# Nanobody interface design against a DUF427 domain-containing protein

Target, a DUF427 domain-containing protein: MKAVWKGATLAESEKTAVVENNHYFPPDSINKEYFRGSDKHTICPWKGKASYYHIIVGDQLNADAAWYYPAPKKAAAHIKNYLAFWHGVEVRE

Starting binder, a 115-residue nanobody (VHH): QLQLVESGGGLVQAGGSMRLSCAASRNIDSYYMGWHRQAPGKQRELVAKIDFIFDEYADSVKGRFTISRDNTKNTVYLQMNSLKVEDTAVYYCAARDFGSDDSYWGQGTQVTVSS

Predicted structure:
Amino acid sequence: MKAVWKGATLAESEKTAVVENNHYFPPDSINKEYFRGSDKHTICPWKGKASYYHIIVGDQLNADAAWYYPAPKKAAAHIKNYLAFWHGVEVRE
Amino acid sequence: QLQLVESGGGLVQAGGSMRLSCAASRNIDSYYMGWHRQAPGKQRELVAKIDFIFDEYADSVKGRFTISRDNTKNTVYLQMNSLKVEDTAVYYCAARDFGSDDSYWGQGTQVTVSS
Repeated sequence: MKAVWKGATLAESEKTAVVENNHYFPPDSINKEYFRGSDKHTICPWKGKASYYHIIVGDQLNADAAWYYPAPKKAAAHIKNYLAFWHGVEVRE
Repeated sequence: QLQLVESGGGLVQAGGSMRLSCAASRNIDSYYMGWHRQAPGKQRELVAKIDFIFDEYADSVKGRFTISRDNTKNTVYLQMNSLKVEDTAVYYCAARDFGSDDSYWGQGTQVTVSS
């Protein structure tokens, strides 16, 4: 499974977790050079508080295009610190 | 209240290495962690920060300093290599609670780099 944006492979793993039709990538599968911290947070009632990263490829910015749960509720403990993608990031085999 | 205690500072020759430690009084799993420094007559500046996944650095220390965390020991480290005289400062450990957004600071440890 790969996460790709603007020709860059952001993450690649055969061990993703699927939750609500999103692939969650292990943190050790991430190419961190493309990621920058974001101040965005959201609350999921059963997963907990999500934090976000921006994606940067060259001079192109995809704001808040990745999210993760650093302190998930019990039901989402298996995806703690796993990253999921949206905002036009392609997730494919 | 989270308490942070820095250690490992001291005198070092330029070009040398030093590792700072920051011991937390309780579990730091839910904290953003960082190091700041303040040189004499200057404002306190961010040196390095580590969230739950990635680390980030000030441009002036990239390639020379490495932040790391060991949540099992409630400790954050700053490995400082290729030290320069301009790295002389008091170094402060900082934490920010992910849940409450409360911030905590250590008392600082002096690092002096001599030529």

Numbering runs sequentially along each chain and follows no antibody scheme. The site comprises target strand residues F35, R36, G37, H41, K49, S51, Y53, Y68 and L83, helix residues P27 and K32, and loop residues I30, P70, A71, K80 and N81. The starting binder meets the target through CDR2 residues 51 to 56, F98 in CDR3, and a salt bridge from D29 in CDR1 to target K80.

All structures here are predicted, and every change in binding is computed rather than measured.

## The aromatic residues of the CDR loops

Y32Q/F98H changes two rings in the starting design, which is the current lead. Binder Y32 only grazes target H41 and S51, while F98 rests against target H41, K49, S51 and P70, its backbone hydrogen-bonded to K49. Predicted binding is much weaker. The mutant cannot be placed reliably on the target, and the effects of the two swaps cannot be separated.

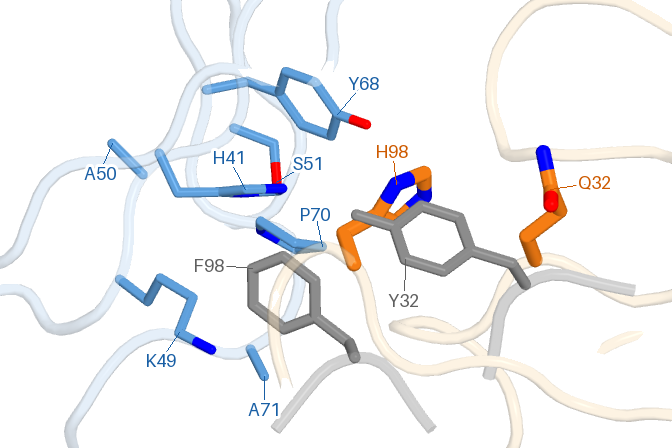
F98H and Y32Q near target H41, K49, S51 and P70, with old side chains in gray, new ones in orange and target residues in blue. Only one of the repeated predictions is pictured each time, with dashes for its possible hydrogen bonds; only those that persist from model to model count as bonds in the text.

F98D alone puts a carboxylate in place of the ring that lies against target H41, K49, S51 and P70. It is predicted to destabilize the complex severely. No dependable pose emerges, probably because a short, charged side chain is costly to bury and cannot cover the same surface.

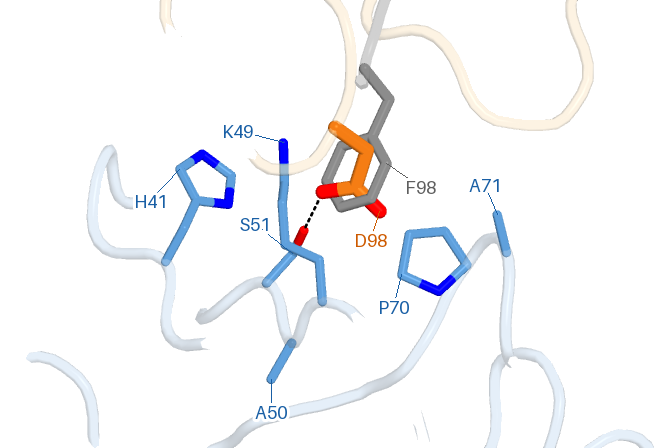
F98D beside target H41, K49, S51 and P70.

In CDR2, F52W/F54P enlarges the ring that meets target Y68 and P70 and removes the one that meets target I30, K32, F35 and Y53. The mutant underperforms badly in silico, and its binding mode is uncertain. Tryptophan may be too bulky, or proline may distort the loop.

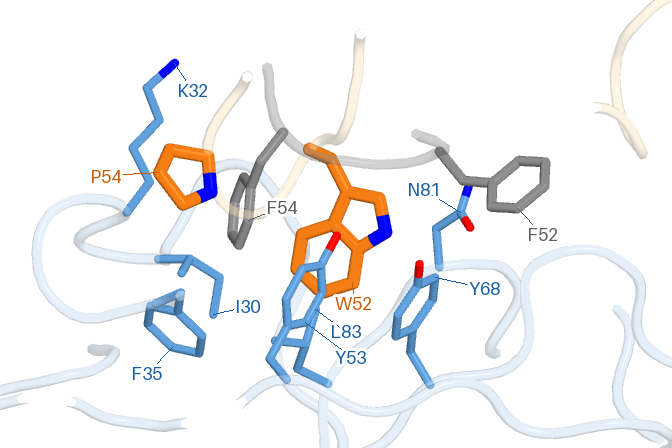
F52W/F54P laid onto the earlier design's pose, with target K32, F35, Y53 and Y68.

F54Y/F98L adds a hydroxyl to the ring facing target I30, K32, F35 and Y53, and trades the ring facing target H41, K49, S51 and P70 for leucine. The pair is expected to reduce affinity sharply. Both swaps are conservative on paper, and there is no trustworthy structure to show which does the damage.

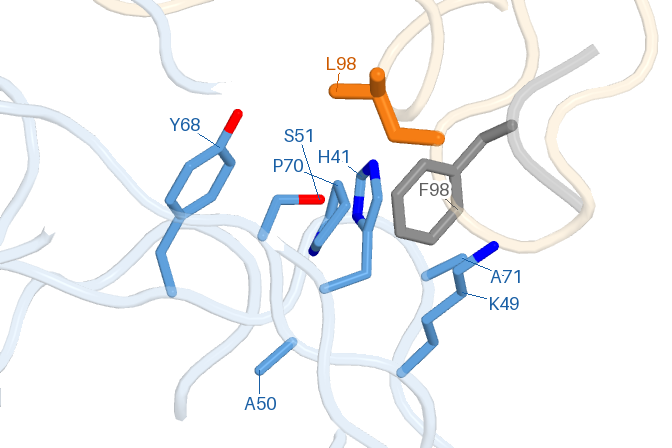
F98L with target H41, K49, S51 and P70.

F52L/R96Y replaces the ring against target Y68 and P70, along with a CDR3 arginine that has no lasting target contact. Predicted binding is far weaker, with no well-defined pose. Lost ring packing is one possible cause, and a change in the shape of CDR3 is another.

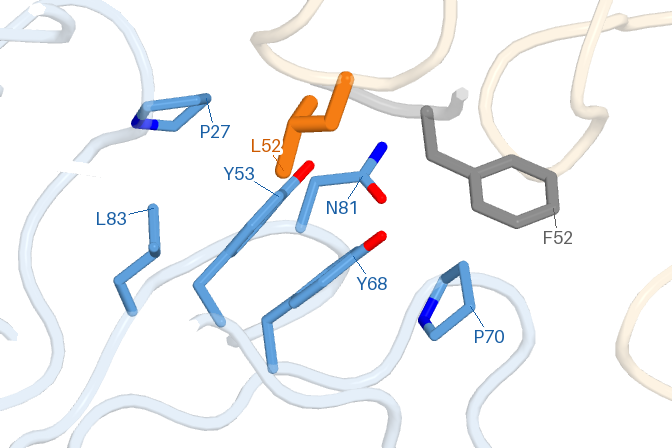
F52L near target Y68, P70 and N81.

F54I puts a branched aliphatic side chain where the ring touches target I30, K32, F35 and Y53. This swap is predicted to stabilize the complex greatly, and the mutant becomes the current lead. Binder I54 sits against target F35, R36 and Y53. Its neighbor I53 gains contact with target P27 and a backbone hydrogen bond to target K32. Farther away, binder F98 exchanges target S51 for A71, and binder D29 loses its salt bridge to target K80. The smaller side chain seems to let CDR2 settle more snugly.

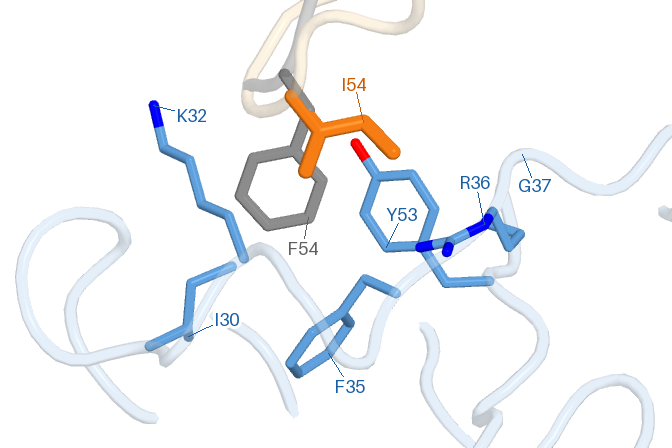
F54I among target I30, K32, F35, R36 and Y53.

## CDR2 and its polar surroundings

D55W/G99D, built on the F54I lead, alters two light contacts: binder D55 with target K32, and binder G99 with target K49. It underperforms in silico. W55 leans on target K32, while D99 still only brushes target K49 and forms no salt bridge. These contacts do not explain the loss.

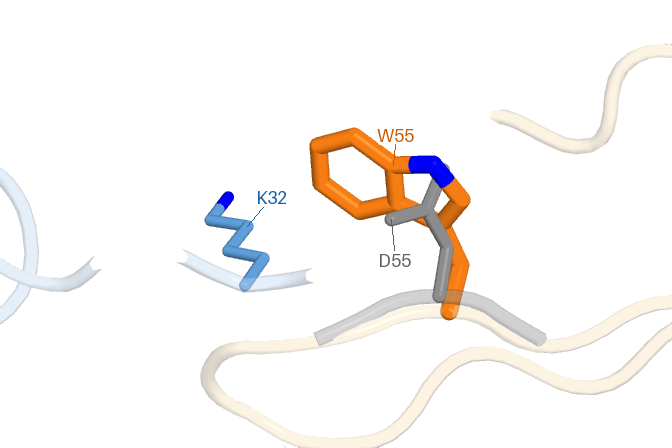
D55W next to target K32.

F52N exchanges the ring on target Y68 and P70 for a small amide. Predicted binding is weaker. N52 merely skims target N81, and binder F98 loses its packing against target H41, K49 and A71. Polar links appear elsewhere: a salt bridge from binder D29 to target K80, and hydrogen bonds from binder D51 to target Y68 and from the binder's G99 backbone to target K49. They apparently fail to repay the lost packing.

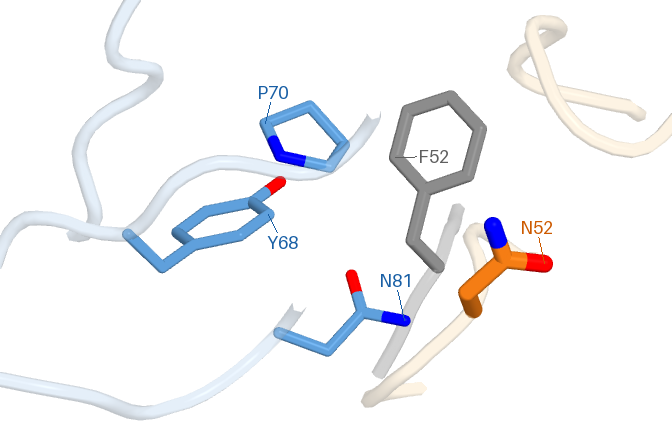
F52N with target Y68, P70 and N81.

Y32S/I54L shortens a tyrosine that now hydrogen-bonds to target S51 and moves the branch point of the residue on target F35, R36 and Y53. The mutant is expected to reduce affinity. Binder S32 makes no persistent contact, whereas L54 keeps isoleucine's partners and adds target K32. The missing hydrogen bond is a plausible cause, though leucine's shape may also contribute.

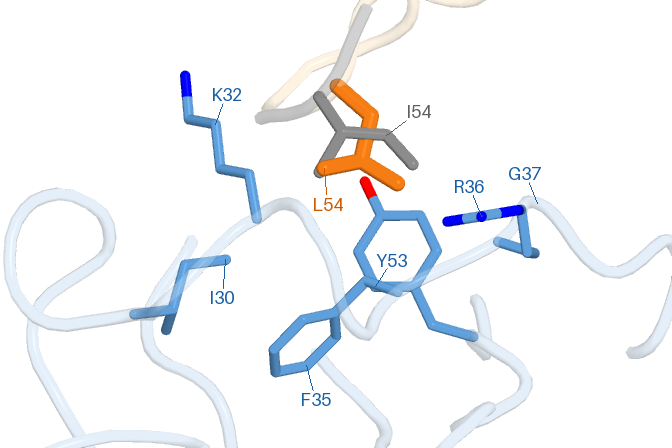
I54L against target K32, F35, R36 and Y53.

D51E/G99A lengthens the aspartate that both packs against and hydrogen-bonds to target Y53, and adds a methyl group where glycine grazes target K49. Together the swaps are predicted to destabilize the complex. Binder E51 keeps the hydrogen bond without the packing, A99 stays in slight contact with target K49, and binder F98 loses target A71. The longer acid may fit less closely, or alanine may nudge CDR3.

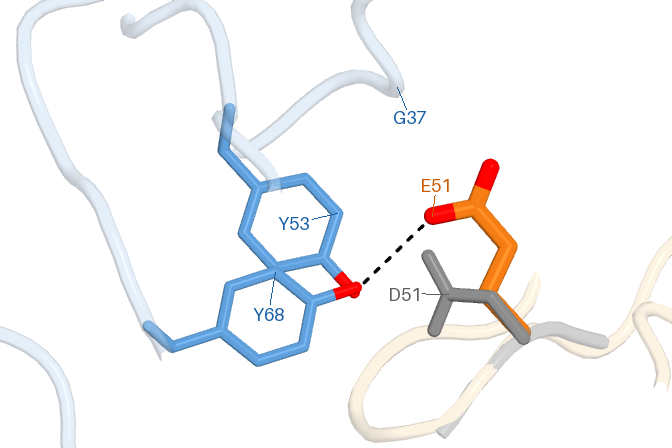
D51E near target G37, Y53 and Y68.

I54Y places a phenol ring where isoleucine meets target F35, R36 and Y53. It underperforms the current lead by a wide margin in silico and has no reliable pose. Since phenylalanine also falls well short of isoleucine, this spot probably has little room for an aromatic ring.

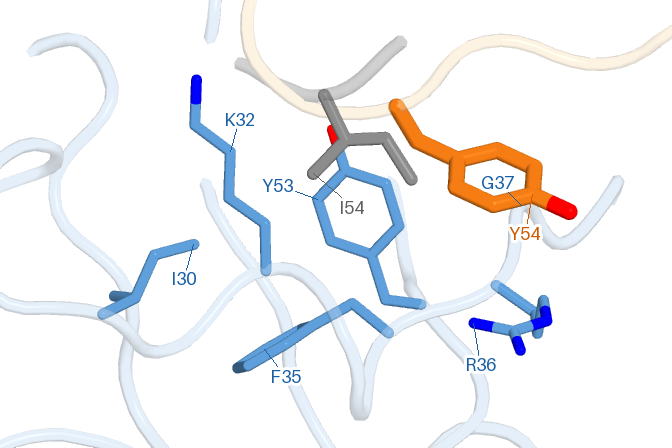
I54Y beside target F35, R36, G37 and Y53.

I53V trims a carbon from the binder residue that nestles among target P27, Y53, Y68, N81 and L83. Predicted binding is essentially unchanged, and the current lead keeps isoleucine. V53 retains target P27, Y53 and Y68 and the backbone hydrogen bond to target K32, while gaining target I30 and giving up N81 and L83. The exchange appears roughly even.

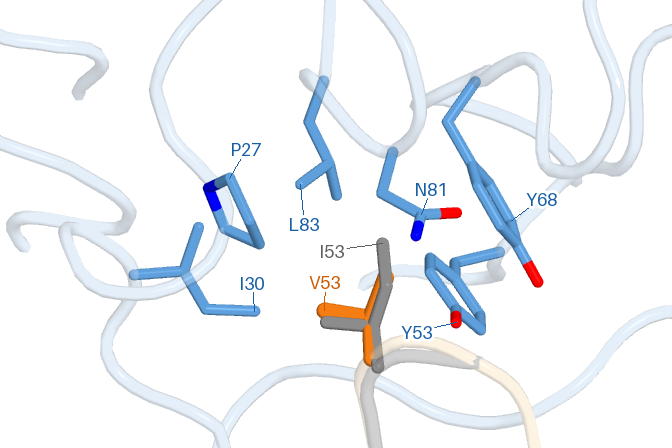
I53V among target P27, I30, Y53, Y68 and L83.

I53T/E56S brings a hydroxyl into that same cluster around target P27, Y53 and Y68, and shortens a glutamate that lies along target R36 and hydrogen-bonds to the backbone of target G37. A large drop in affinity is expected, and the binder's placement is unresolved. Threonine is shaped much like the tolerated valine, so its polarity or serine's shorter reach is a likelier cause than size at binder position 53.

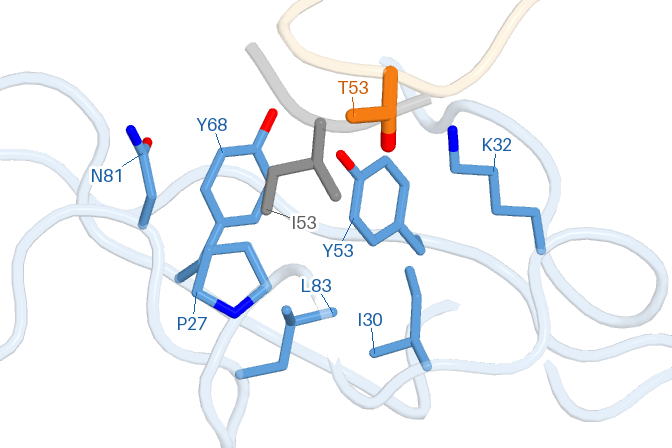
I53T with target P27, Y53, Y68 and L83.

## The CDR3 contact and the target lysines

F98L, this time alone, replaces the ring that touches target H41, K49, P70 and A71 in the current lead. It is predicted to destabilize the complex strongly. L98 keeps the backbone hydrogen bond to target K49 but packs only against P70, which suggests that a hydrophobic side chain needs the ring's breadth to span this patch.

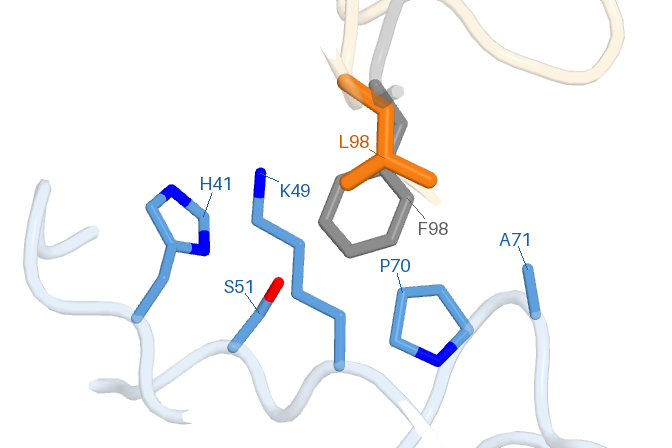
F98L beside target H41, K49, P70 and A71.

D55E/G99V extends the aspartate that just reaches target K32 and substitutes valine for the glycine at the edge of target K49. The pair is expected to enhance affinity, and both swaps join F54I in the current lead. E55 forms a salt bridge with target K32, while V99 remains marginal at target K49. Glutamate's extra reach is a likely explanation, but neither swap is tested alone, so the gain belongs to the pair.

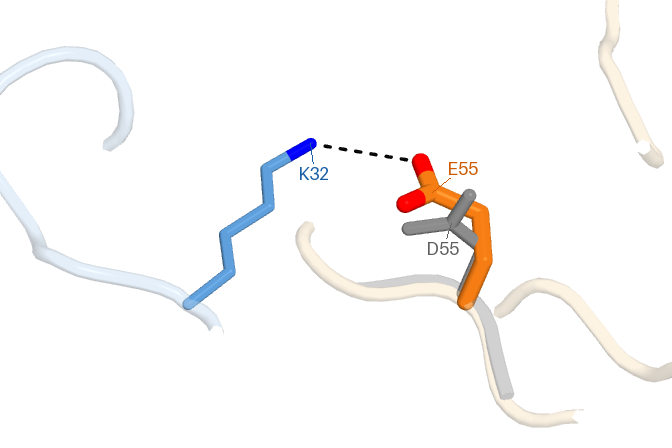
D55E next to target K32.

F98I puts a beta-branched side chain in place of the ring, which now covers target H41, K49, S51, P70 and A71. Predicted binding is much weaker. Like leucine, I98 holds on to only target P70 and the backbone hydrogen bond to K49, again pointing to a need for a broad, flat side chain.

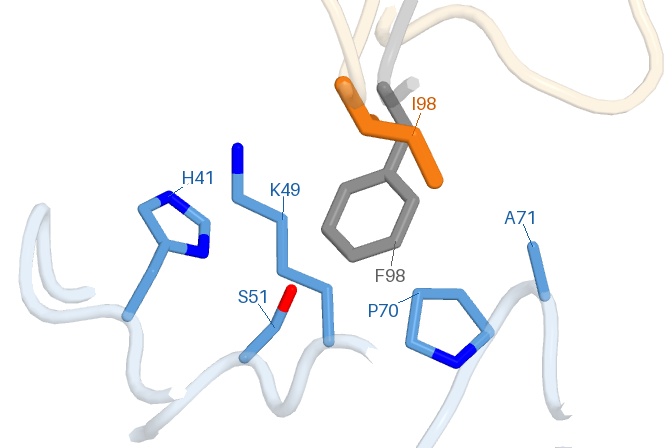
F98I with target H41, K49, S51, P70 and A71.

## Around the target tyrosines and the P70 loop

D51L/I53M removes the carboxylate bonded to target Y53 and puts flexible methionine where isoleucine meets target P27, Y53, Y68, N81 and L83. In silico, the mutant underperforms heavily, and no convincing pose is found. Leucine cannot supply the side-chain hydrogen bond and methionine may be too long, so either could be responsible.

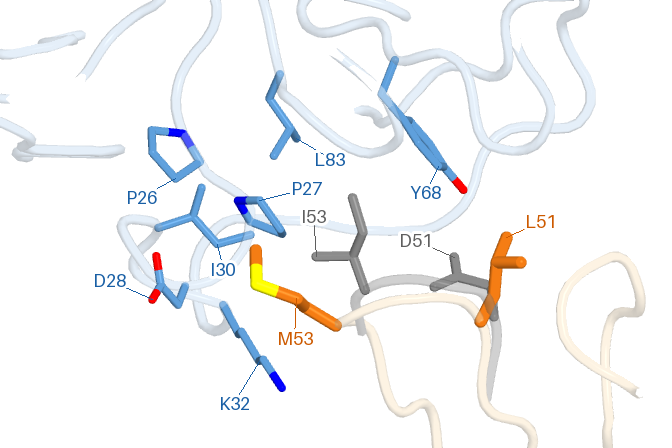
I53M and D51L laid onto the earlier design's pose, with target P27, I30, K32, Y68 and L83.

S30D adds a negative charge at a binder CDR1 position with no consistent target contact. Expected affinity stays about level, and the swap is not carried forward. D30 lightly touches target P70, A71 and K80 without forming a salt bridge, so it is probably too peripheral to matter.

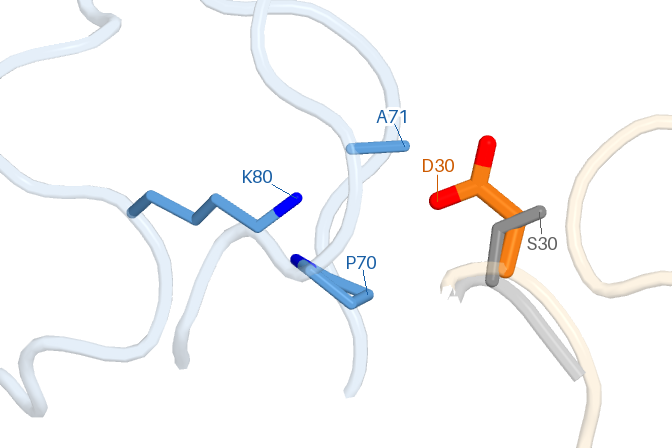
S30D near target P70, A71 and K80.

F52I sets isoleucine where the ring lies against target Y68 and P70. The swap is predicted to destabilize the complex greatly. I52 contacts target N81 instead, and binder I53 loses its own contact with N81. As with asparagine, the packing on target Y68 and P70 disappears, suggesting that it depends on phenylalanine's shape and reach.

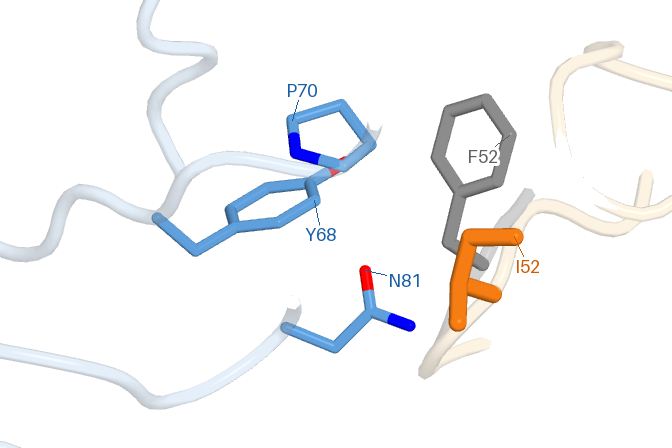
F52I beside target Y68, P70 and N81.

## The whole interface

The best design overall is F54I/D55E/G99V: QLQLVESGGGLVQAGGSMRLSCAASRNIDSYYMGWHRQAPGKQRELVAKIDFIIEEYADSVKGRFTISRDNTKNTVYLQMNSLKVEDTAVYYCAARDFVSDDSYWGQGTQVTVSS

Its predicted binding is far stronger than that of the starting design, and its interface is modelled with confidence.

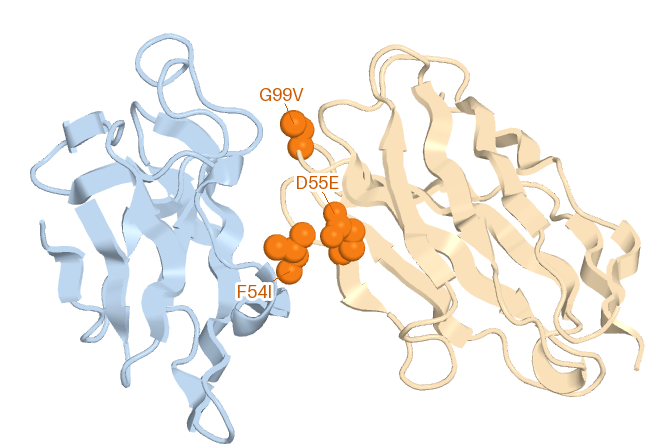
The final complex, with the target in pale blue, the binder in pale orange and the F54I, D55E and G99V side chains as orange spheres.

The predictions favor an interface carried by CDR2 and by F98 in CDR3. They prefer phenylalanine at binder position 52, against target Y68 and P70, and at position 98, across target H41, K49, S51, P70 and A71. Binder positions 53 and 54 do best with compact, beta-branched hydrophobic side chains: isoleucine or valine at 53, among target P27, Y53 and Y68, and isoleucine at 54, against target K32, F35, R36 and Y53.

Polar contacts surround this core in the favored design. Binder D51 hydrogen-bonds to target Y53, binder E56 to the backbone of target G37, and binder Y32 to target S51. Binder D29 pairs with target K80, and binder E55, favored in combination with V99, pairs with target K32.

The predictions argue against aromatic rings at binder position 54 and against aliphatic or small polar replacements for F52 or F98. Changing binder Y32, D51 or E56, or making position 53 polar, also looks unfavorable, although that evidence comes only from paired swaps.